Biochemist: The target is the molybdopterin synthase sulfur carrier subunit from Planctomycetota, or possibly one domain of it: MKVRVLFFASVADAAGTRSLDAELGNRATVADLRRKLEKDRPRLAGRLGKCAAAVNTVVVSPARALADGDEVAFLPPVSGGAE

The starting binder is an antibody Fv: VH: EVKLEESGGGLVQPGGSMKLSCAASGFTFSDYYMDWVRQSPEKGLEWVAEIQTKKNNYAIHYAESVKGRFTVSRDDSKSSVYLQMNSLRAEDTGIYYCSGFPFEYWGQGTLVTVSA VL: QVVLTQSPGIMSASPGEKVTITCSASSSVLYMYWFQQKPGTSPKLWIYSVSELASGVPARFRGSGSGTSYSLTISRMEAEDAATYYCQQAGDAPLTFGGGTKLEIK

Predicted structure:
């Protein structure tokens, strides 16, 4: 399947683009997409796991199943929880 | 809340037929591949069949052990998936679950016993 | 179709021990899933997408691997971890499960 990926804020800077298309297996999750992107773009390594993910503008868990033509956005965390 | 409920199991003789149903709620059923998985003490967990979504033309795949004997179907308007089982054998005995990819939610299962 | 071989079939561990359960595939797979099942209950998704913990799974669990070799590790065994664990390849149909590993507490 193919999905459209959008990167925002500091994540877009690390990705070197605001958007790209990604090809995935037929039974892939948001977590699988994250792993592929971090492998393909080393500057993303360790960053996408900290992002919220939205599929077609709806915030979802990393376990969300993807479909062909989905649009997936990675939203960096909002500053807030200190530790 | 996501809910999956399998039904239609029971006792059947070898060579007999049975239809299982799975009613789903709490998610957009039509967006998910649906799978049947069965379990027996002898074999553990065994994937049985998948039926894909409308975007994939409702593509269907079966485990080799059931191919030609079982038919999976879905009705998106009823948020339901079905398993028609024909030519049943003793080795088809087990608990049958439905689940949607990526398998976050499972029903309680329905027991199928194939015995003379 | 991909055959998954789990090892060991059955094992015991004392509280605090490190536990490793392996899953070998007959050919390279993209995505490995792990399920936990206790007697009288439905299977629970435990680890998805090779290394992601499902909701509510304790941080002492870890999934790892690539290609044909995958593992589930418990850093420190706890009594509640006693269960049967199944691996599953979830790339393309036919989907296949491993035979299971029964993990007992000593």
């Amino acid at each position: 399947m193919k999905v459209r990926v959008l990167f925002f804020a500091s994540v877009a800077d690390a990705a070197g683009t605001r958007s790209l298309d990604a090809e995935l297996g037929n039974r892939a999750t948001v977590a699988d997409l994250r792993r592929k992107l971090e492998k393909d773009r080393p500057r993303l390594a360790g960053r996408l796991g900290k992002c919220a993910a939205a599929v077609n503008t709806v915030v979802v868990s990393p376990a969300r199943a993807l479909a062909d033509g989905d649009e997936v956005a990675f939203l960096p965390p909002v500053s807030g929880g200190a530790e | 809340e996501v809910k999956l409920e399998e039904s239609g199991g029971g006792l059947v003789q070898p060579g007999g037929s049975m239809k299982l149903s799975c009613a789903a709620s709490g998610f957009t059923f039509s967006d998910y591949y649906m799978d049947w998985v069965r379990q027996s003490p002898e074999k553990g967990l065994e994937w049985v069949a998948e039926i894909q979504t409308k975007k994939n033309n409702y593509a269907i795949h079966y485990a080799e052990s059931v191919k030609g004997r079982f038919t999976v179907s879905r009705d998106d308007s009823k948020s339901s998936v079905y398993l028609q089982m024909n030519s049943l054998r003793a080795e088809d005995t087990g608990i049958y679950y439905c689940s949607g990819f990526p398998f976050e939610y499972w029903g309680q299962g329905t027991l199928v016993t194939v015995s003379a | 179709q991909v055959v998954l071989t789990q090892s060991p079939g059955i094992m015991s561990a004392s509280p605090g021990e490190k536990v490793t359960i392996t899953c070998s595939a007959s050919s390279s797979v993209l995505y490995m899933y792990w399920f936990q099942q206790k007697p009288g209950t439905s299977p629970k998704l435990w680890i998805y997408s090779v290394s992601e913990l499902a909701s509510g799974v304790p941080a002492r669990f870890r999934g790892s691997g690539s290609g044909t070799s995958y593992s589930l590790t418990i850093s420190r065994m706890e009594a509640e971890d006693a269960a049967t664990y199944y691996c599953q390849q979830a790339g393309d149909a036919p989907l296949t499960f491993g035979g299971g590993t029964k993990l007992e507490i000593k």

Where does it sit?

Structural biologist: Across a loop running from Gly25 to Thr29, the helix bearing Ala31, Asp32, Arg34 and Arg35, and a second loop from Pro62 to Asp68. Binder residues carry HC or LC, for heavy or light chain, and are numbered sequentially along each chain; unlabelled residues are the target's. Arg27 starts out in salt bridges with HC Asp35 and HC Glu50. All structures and binding effects here are computed, not measured, and may be mistaken.

Biochemist: Suppose I introduce HC tyrosine 32 to serine and HC phenylalanine 101 to leucine. The tyrosine grazes Arg64, and the phenylalanine lies against Arg27, Ala28, Thr29 and Ala65. What happens to binding?

Structural biologist: Predicted binding falls sharply, with no reliable pose. Losing the well-buried ring at HC 101 is a plausible cause, but the substitutions can't be separated. The starting design remains the incumbent, our best so far.

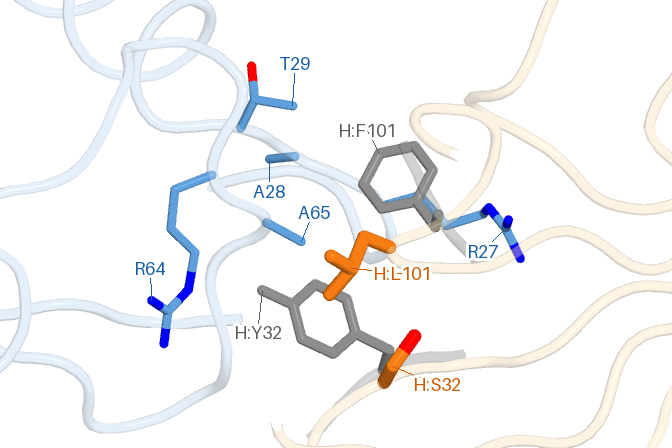
HC tyrosine 32 to serine and HC phenylalanine 101 to leucine, overlaid on the earlier pose near Arg27, Arg64 and Ala65, with old side chains gray, new ones orange and target residues blue. These views use one predicted model apiece and draw its polar contacts as dashes; the discussion ignores those that don't recur across predictions.

Biochemist: LC Tyr31 hydrogen-bonds to the Gly25 backbone and touches Arg27, Ala28 and Asp32. True or false: LC tyrosine 31 to glutamine changes binding very little.

Structural biologist: True, as predicted, so the incumbent stays. Glutamine retains only the Asp32 contact, and LC Ser49 loses its backbone bond to Arg35. The contacts don't explain why this costs so little.

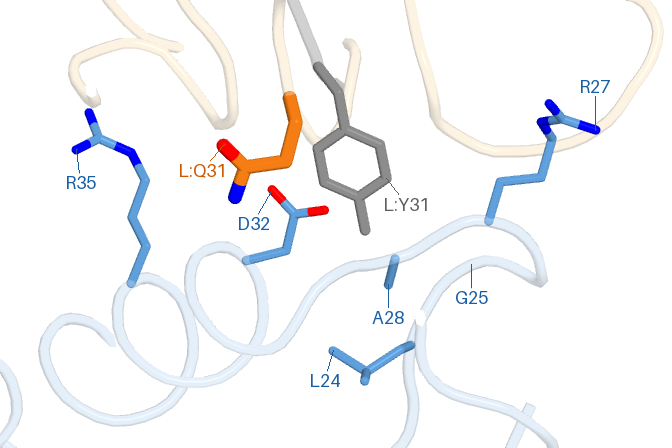
LC tyrosine 31 to glutamine, with Gly25, Arg27, Ala28 and Asp32.

Biochemist: HC Phe101 still covers Arg27 to Thr29 and Ala65, while LC Ala90 just brushes Arg27. After HC phenylalanine 101 to histidine and LC alanine 90 to threonine, does the binder bind more or less avidly?

Structural biologist: More avidly, the prediction says, and both carry forward. Histidine still meets Arg27 and Ala65, and adds hydrogen bonds to Arg27's backbone and side chain. The threonine remains marginal, while LC Gly91 gains a backbone bond to Asn26. A flat ring that can also hydrogen-bond probably suits this spot, though neither substitution is tested alone.

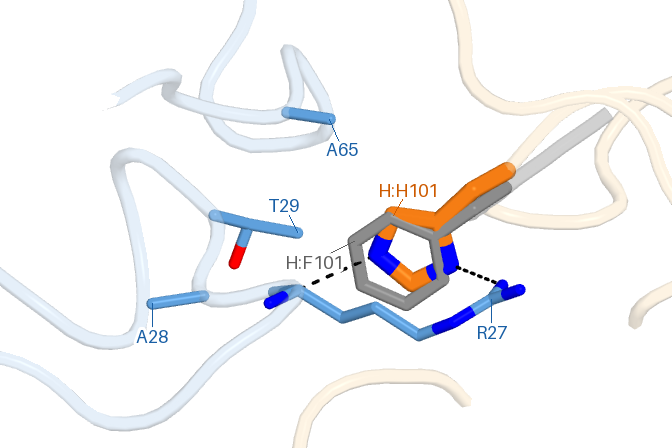
HC phenylalanine 101 to histidine, with Arg27, Ala28, Thr29 and Ala65.

Biochemist: HC Tyr33 bonds to Asn26 and rests against it and Arg27. LC Ser49 bonds to Thr29, Asp32 and, through its backbone, Arg35. Would HC tyrosine 33 to lysine with LC serine 49 to glycine strengthen the grip?

Structural biologist: No, the modelled grip weakens greatly, and the pair is dropped. Lysine manages only a bond to the Asn26 backbone, and glycine hardly reaches Asp32 or Arg35. Positive charge near Arg27 and the missing serine hydroxyl could both hurt.

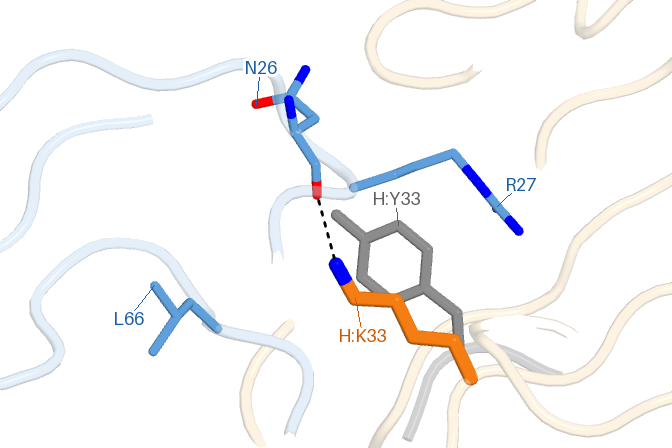
HC tyrosine 33 to lysine, with Asn26 and Arg27.

Biochemist: LC Tyr48, a framework residue, leans on Pro62 and Ala63 and bonds to the latter's backbone. Describe the consequence of LC tyrosine 48 to leucine.

Structural biologist: Improvement, computationally, so it joins the incumbent. Leucine nestles against Ala31 and Ala63. LC Tyr33 gains a hydrogen bond to Thr29, HC Pro102 reaches Thr29 and HC Glu104 reaches Ala63, although LC Ser49 loses its bonds to Thr29 and Arg35. I infer that a compact hydrophobe fits these alanines and lets its neighbours settle closer.

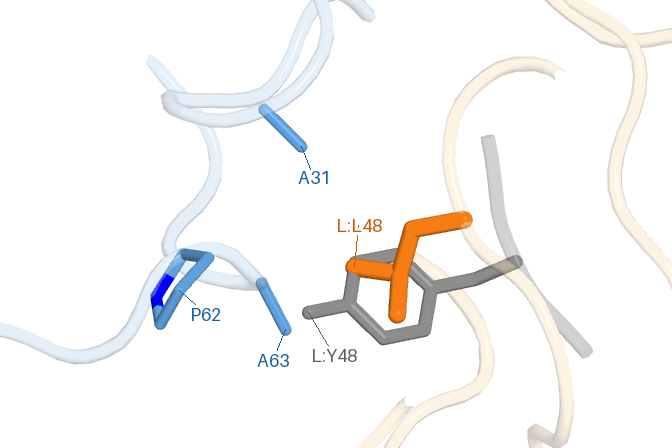
LC tyrosine 48 to leucine, with Ala31, Pro62 and Ala63.

Biochemist: LC Tyr31 now touches Gly25, Ala28 and Asp32, keeping its bond to the Gly25 backbone. If the binder carried LC tyrosine 31 to leucine, would binding get stronger?

Structural biologist: No, it is expected to weaken, so tyrosine stays. Leucine touches only Asp32. So did glutamine, without penalty on an earlier design, which suggests that a purely greasy side chain is a poorer neighbour for that carboxylate.

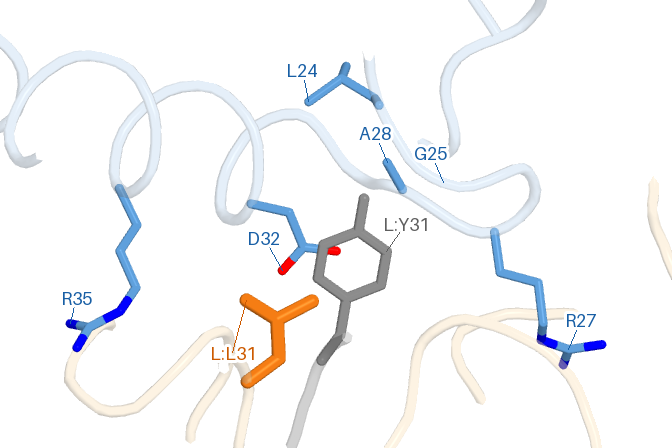
LC tyrosine 31 to leucine, with Gly25, Ala28 and Asp32.

Biochemist: HC Tyr33 lies against Arg27, and LC Tyr33 touches Asp32 and hydrogen-bonds to it and Thr29. Say I introduce HC tyrosine 33 to histidine and LC tyrosine 33 to phenylalanine. What happens?

Structural biologist: Computed binding drops steeply, no dependable pose emerges, and we keep the incumbent. Phenylalanine lacks the hydroxyl for those bonds, a likely cost, but the histidine may share the blame.

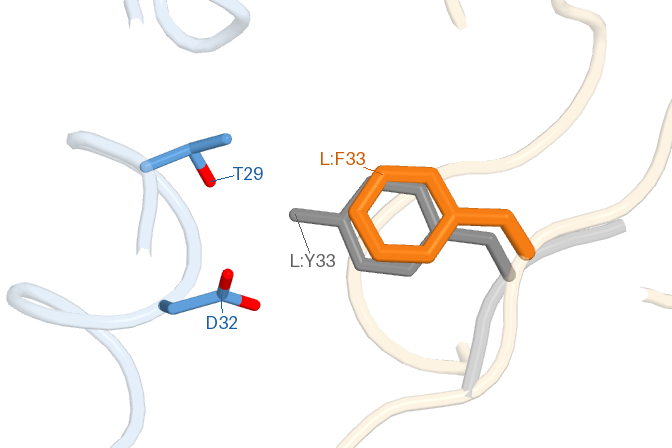
LC tyrosine 33 to phenylalanine, with Thr29 and Asp32.

Biochemist: LC Ser49 sits against Ala31 and Asp32, bonding to the aspartate. True or false: LC serine 49 to tyrosine makes little difference.

Structural biologist: False; predicted binding deteriorates badly, and the complex can't be placed with confidence. Serine stays. It lies right against the helix, where there is probably no room for a ring.

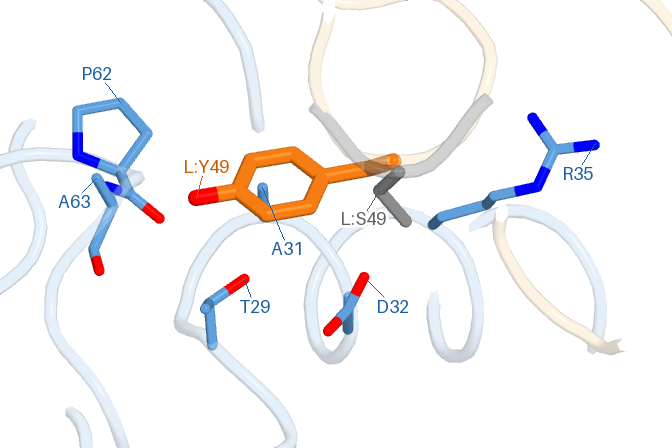
LC serine 49 to tyrosine, overlaid on the earlier pose near Ala31, Asp32 and Arg35.

Biochemist: Take that same serine, on Ala31 and Asp32, plus LC Leu30, which skims Gly25. After LC leucine 30 to phenylalanine and LC serine 49 to arginine, is binding more or less avid?

Structural biologist: Far less avid, by prediction, again without a trustworthy pose, so neither is kept. Arginine might pair with Asp32, but it brings bulk and positive charge close to Arg34 and Arg35. The phenylalanine's share is unknown.

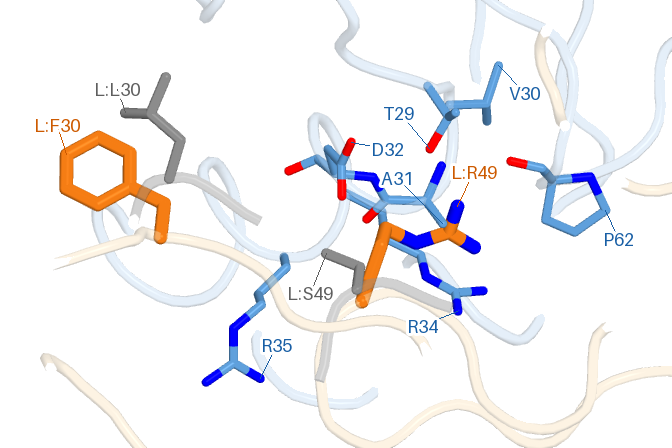
LC leucine 30 to phenylalanine and LC serine 49 to arginine, overlaid on the earlier pose near Asp32, Arg34 and Arg35.

Biochemist: LC Tyr33 bonds to Thr29 and Asp32, and LC Leu48 contacts Ala31 and Ala63. Would LC tyrosine 33 to lysine with LC leucine 48 to phenylalanine tighten the grip?

Structural biologist: No, the predicted grip is much weaker, and the incumbent holds. Lysine finds no stable partner. Phenylalanine keeps both alanines and adds Pro62, but HC Asp35 loses its salt bridge to Arg27, and HC Pro102 leaves Thr29. The pair seems to unsettle the heavy chain's hold too.

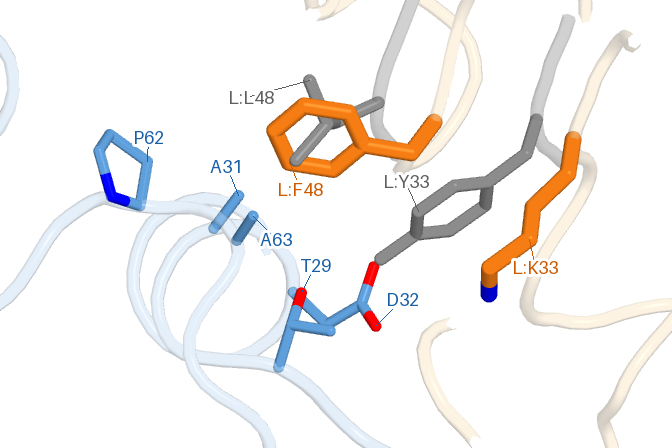
LC tyrosine 33 to lysine and LC leucine 48 to phenylalanine, with Thr29, Ala31, Asp32, Pro62 and Ala63.

Biochemist: Starting from those same residues and contacts, give me a verdict on LC tyrosine 33 to isoleucine with LC leucine 48 to alanine.

Structural biologist: Decline, a large predicted one, with no credible pose. Both are discarded. Isoleucine can't hydrogen-bond to Thr29 or Asp32, and alanine presumably leaves a gap beside Ala31 and Ala63.

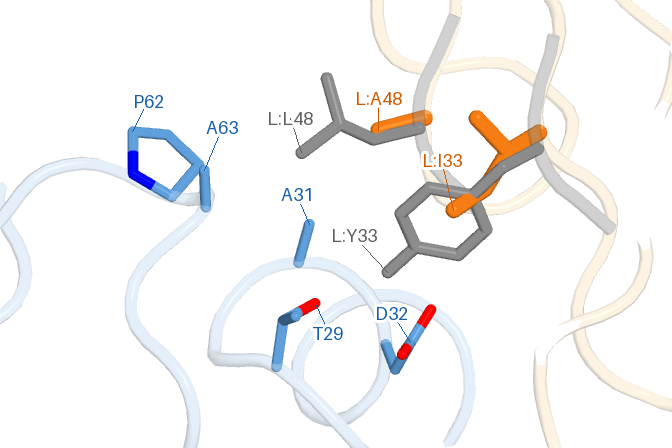
LC tyrosine 33 to isoleucine and LC leucine 48 to alanine, with Thr29, Ala31, Asp32 and Ala63.

Biochemist: LC Tyr31 bonds to the Gly25 backbone, LC Tyr33 to Thr29 and Asp32. With LC tyrosine 31 to isoleucine and LC tyrosine 33 to phenylalanine, would binding get stronger?

Structural biologist: No, it would weaken greatly in the model, which settles on no firm pose. The tyrosines stay. Removing both hydroxyls probably leaves this polar patch short of partners.

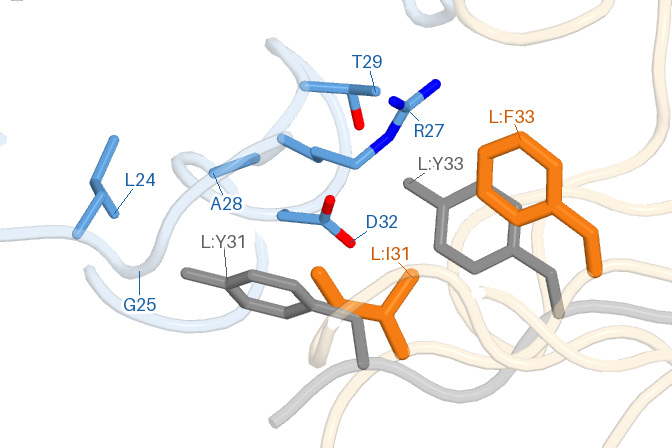
LC tyrosine 31 to isoleucine and LC tyrosine 33 to phenylalanine, with Gly25, Thr29 and Asp32.

Biochemist: HC Pro102 touches Thr29 and Ala63, and LC Tyr31 spans Gly25, Ala28 and Asp32. What happens if I introduce HC proline 102 to leucine and LC tyrosine 31 to phenylalanine?

Structural biologist: Binding is predicted to decrease sharply, so neither carries forward. Leucine meets Arg27, Thr29 and Ala65 but not Ala63. Phenylalanine meets Asp32 and Arg35, without the Gly25 bond. Proline's rigidity may help shape its loop, though either substitution could be responsible.

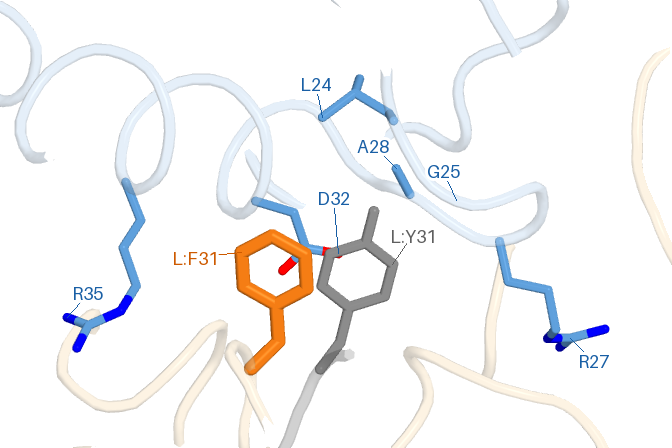
LC tyrosine 31 to phenylalanine, with Gly25, Ala28, Asp32 and Arg35.

Biochemist: HC Tyr33 rests on Arg27, and LC Ser51 hydrogen-bonds to Arg35. True or false: HC tyrosine 33 to phenylalanine with LC serine 51 to glycine changes little.

Structural biologist: False; computed binding improves, making this the incumbent. Phenylalanine contacts Asn26 and Arg27, and HC Lys55 gains contact with Asp68. Glycine makes no lasting contact, and LC Tyr31 slips off Gly25 and Ala28. The ring at HC 33 seems to matter more than its hydroxyl, but these mixed changes don't fully explain the gain or show which substitution earns it.

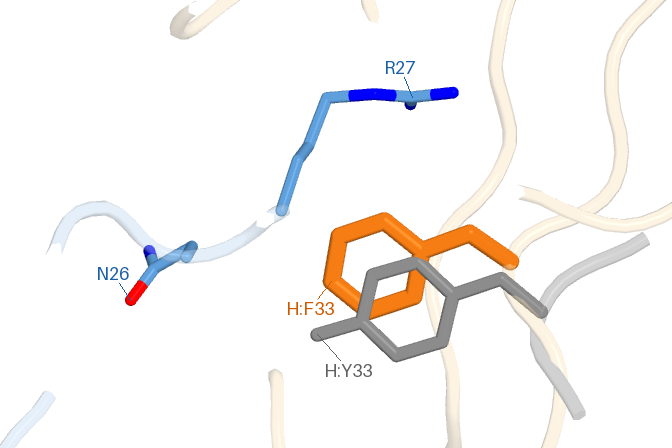
HC tyrosine 33 to phenylalanine, with Asn26 and Arg27.

Biochemist: LC Tyr33 still bonds to Thr29 and Asp32. After LC tyrosine 33 to serine, is binding more or less avid?

Structural biologist: Less avid, the model suggests, so tyrosine remains. Serine has no persistent target contact, and HC Glu104 loses Ala63. A hydroxyl apparently helps here only if the side chain is long enough to deliver it.

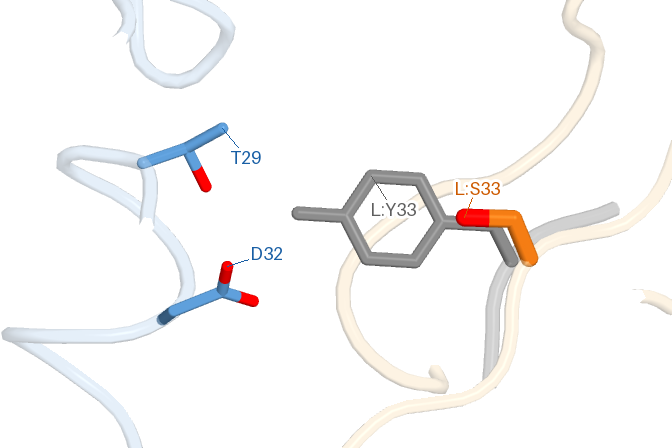
LC tyrosine 33 to serine, with Thr29 and Asp32.

Biochemist: HC Pro102 sits on Thr29 and Ala63, and LC Tyr31 now on Asp32 and Arg35. Would HC proline 102 to tyrosine with LC tyrosine 31 to lysine strengthen the grip?

Structural biologist: No, the expected grip is far weaker, and both are dropped. The new tyrosine touches Arg27 and Ala65 and bonds to the Leu66 backbone. Lysine bonds to the Arg27 backbone and forms a salt bridge with Asp32. But HC His101 loses both hydrogen bonds to Arg27, so the new contacts may come at the expense of better ones.

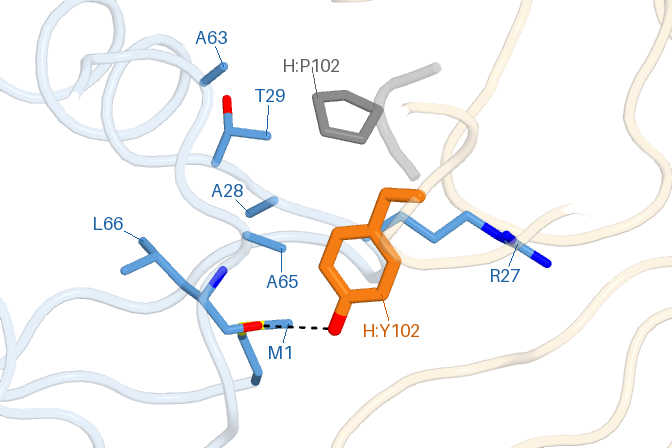
HC proline 102 to tyrosine, with Arg27, Thr29, Ala63, Ala65 and Leu66.

Biochemist: HC Tyr32 has no consistent target contact, and LC Val50 touches Arg35. A verdict on HC tyrosine 32 to glutamine with LC valine 50 to alanine?

Structural biologist: Improvement, as modelled, and both enter the incumbent. Glutamine also stays clear of the target, and alanine still touches Arg35. LC Tyr31 regains Gly25 and Ala28, and LC Gly91 bonds backbone to backbone with Asn26, though contacts with Asp68 and Ala63 are lost elsewhere. The benefit looks indirect, perhaps better seating of the light chain, and can't be assigned to either substitution.

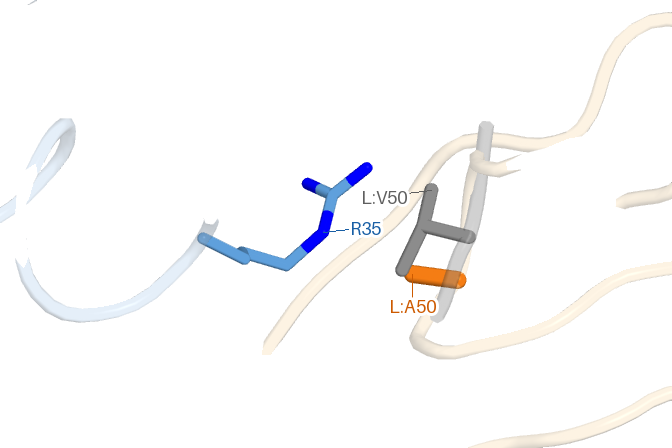
LC valine 50 to alanine, with Arg35.

Biochemist: HC Lys55 bonds to the Asp68 backbone. LC Ser49 touches Ala31 and bonds to Asp32 and Arg35. If the binder carried HC lysine 55 to tyrosine and LC serine 49 to tryptophan, would binding get stronger?

Structural biologist: No, predicted binding is far weaker, and the pose shifts. Tyrosine lands on Arg64, tryptophan bonds to Asp32 and lies against Arg35 and Lys36, and HC Pro102 loses Thr29 and Ala63. Bulk at LC 49 plausibly displaces the binder, though the tyrosine may contribute. The incumbent stands.

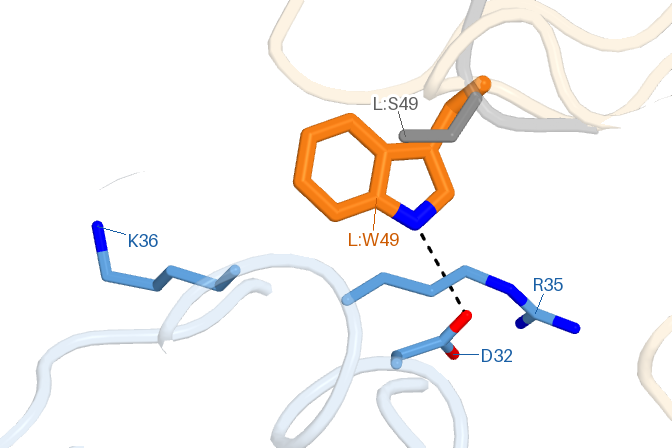
LC serine 49 to tryptophan, with Asp32, Arg35 and Lys36, and the old binder overlaid on the new pose.

Biochemist: Which design is best overall?

Structural biologist: The incumbent from round seventeen, predicted to bind far better than the start, with a confidently modelled interface: VH: EVKLEESGGGLVQPGGSMKLSCAASGFTFSDQFMDWVRQSPEKGLEWVAEIQTKKNNYAIHYAESVKGRFTVSRDDSKSSVYLQMNSLRAEDTGIYYCSGHPFEYWGQGTLVTVSA VL: QVVLTQSPGIMSASPGEKVTITCSASSSVLYMYWFQQKPGTSPKLWILSAGELASGVPARFRGSGSGTSYSLTISRMEAEDAATYYCQQTGDAPLTFGGGTKLEIK

It carries HC Gln32, HC Phe33, HC His101, LC Leu48, LC Ala50, LC Gly51 and LC Thr90.

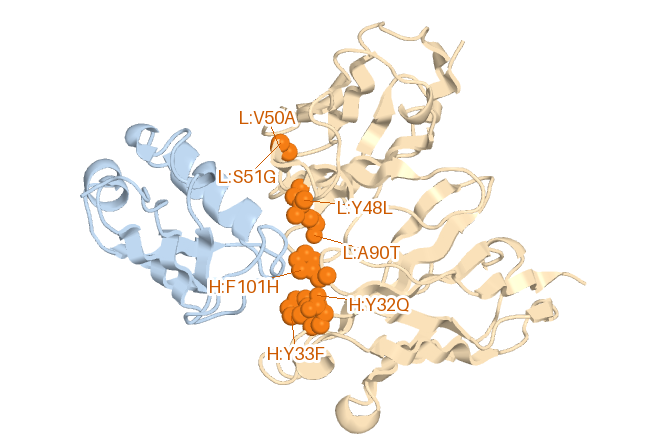
The final complex, with the target pale blue, the binder pale orange and side chains that differ from the start as orange spheres.

Biochemist: So what does this target want from a binder?

Structural biologist: The predictions favor enclosing Arg27 with acids at HC 35 and HC 50, an aromatic ring at HC 33 and a hydrogen-bonding ring at HC 101. LC Leu95 adds packing there, while LC Gly91 and LC Asp92 bond to Asn26. Around Thr29 and Asp32, they favor tyrosine at LC 33, a small serine at LC 49, and tyrosine at LC 31, where glutamine was tolerated earlier. Ala31 and Ala63 suit a medium hydrophobe at LC 48, with proline at HC 102 alongside. At the edges, LC Glu52 pairs with Arg34 and HC Lys55 with the Asp68 backbone.

They argue against bulk at LC 49, purely hydrophobic residues at LC 31 and any tested replacement of LC Tyr33. Lysine or histidine at HC 33 and larger residues at HC 102 also look unfavorable, though those appear only in paired substitutions.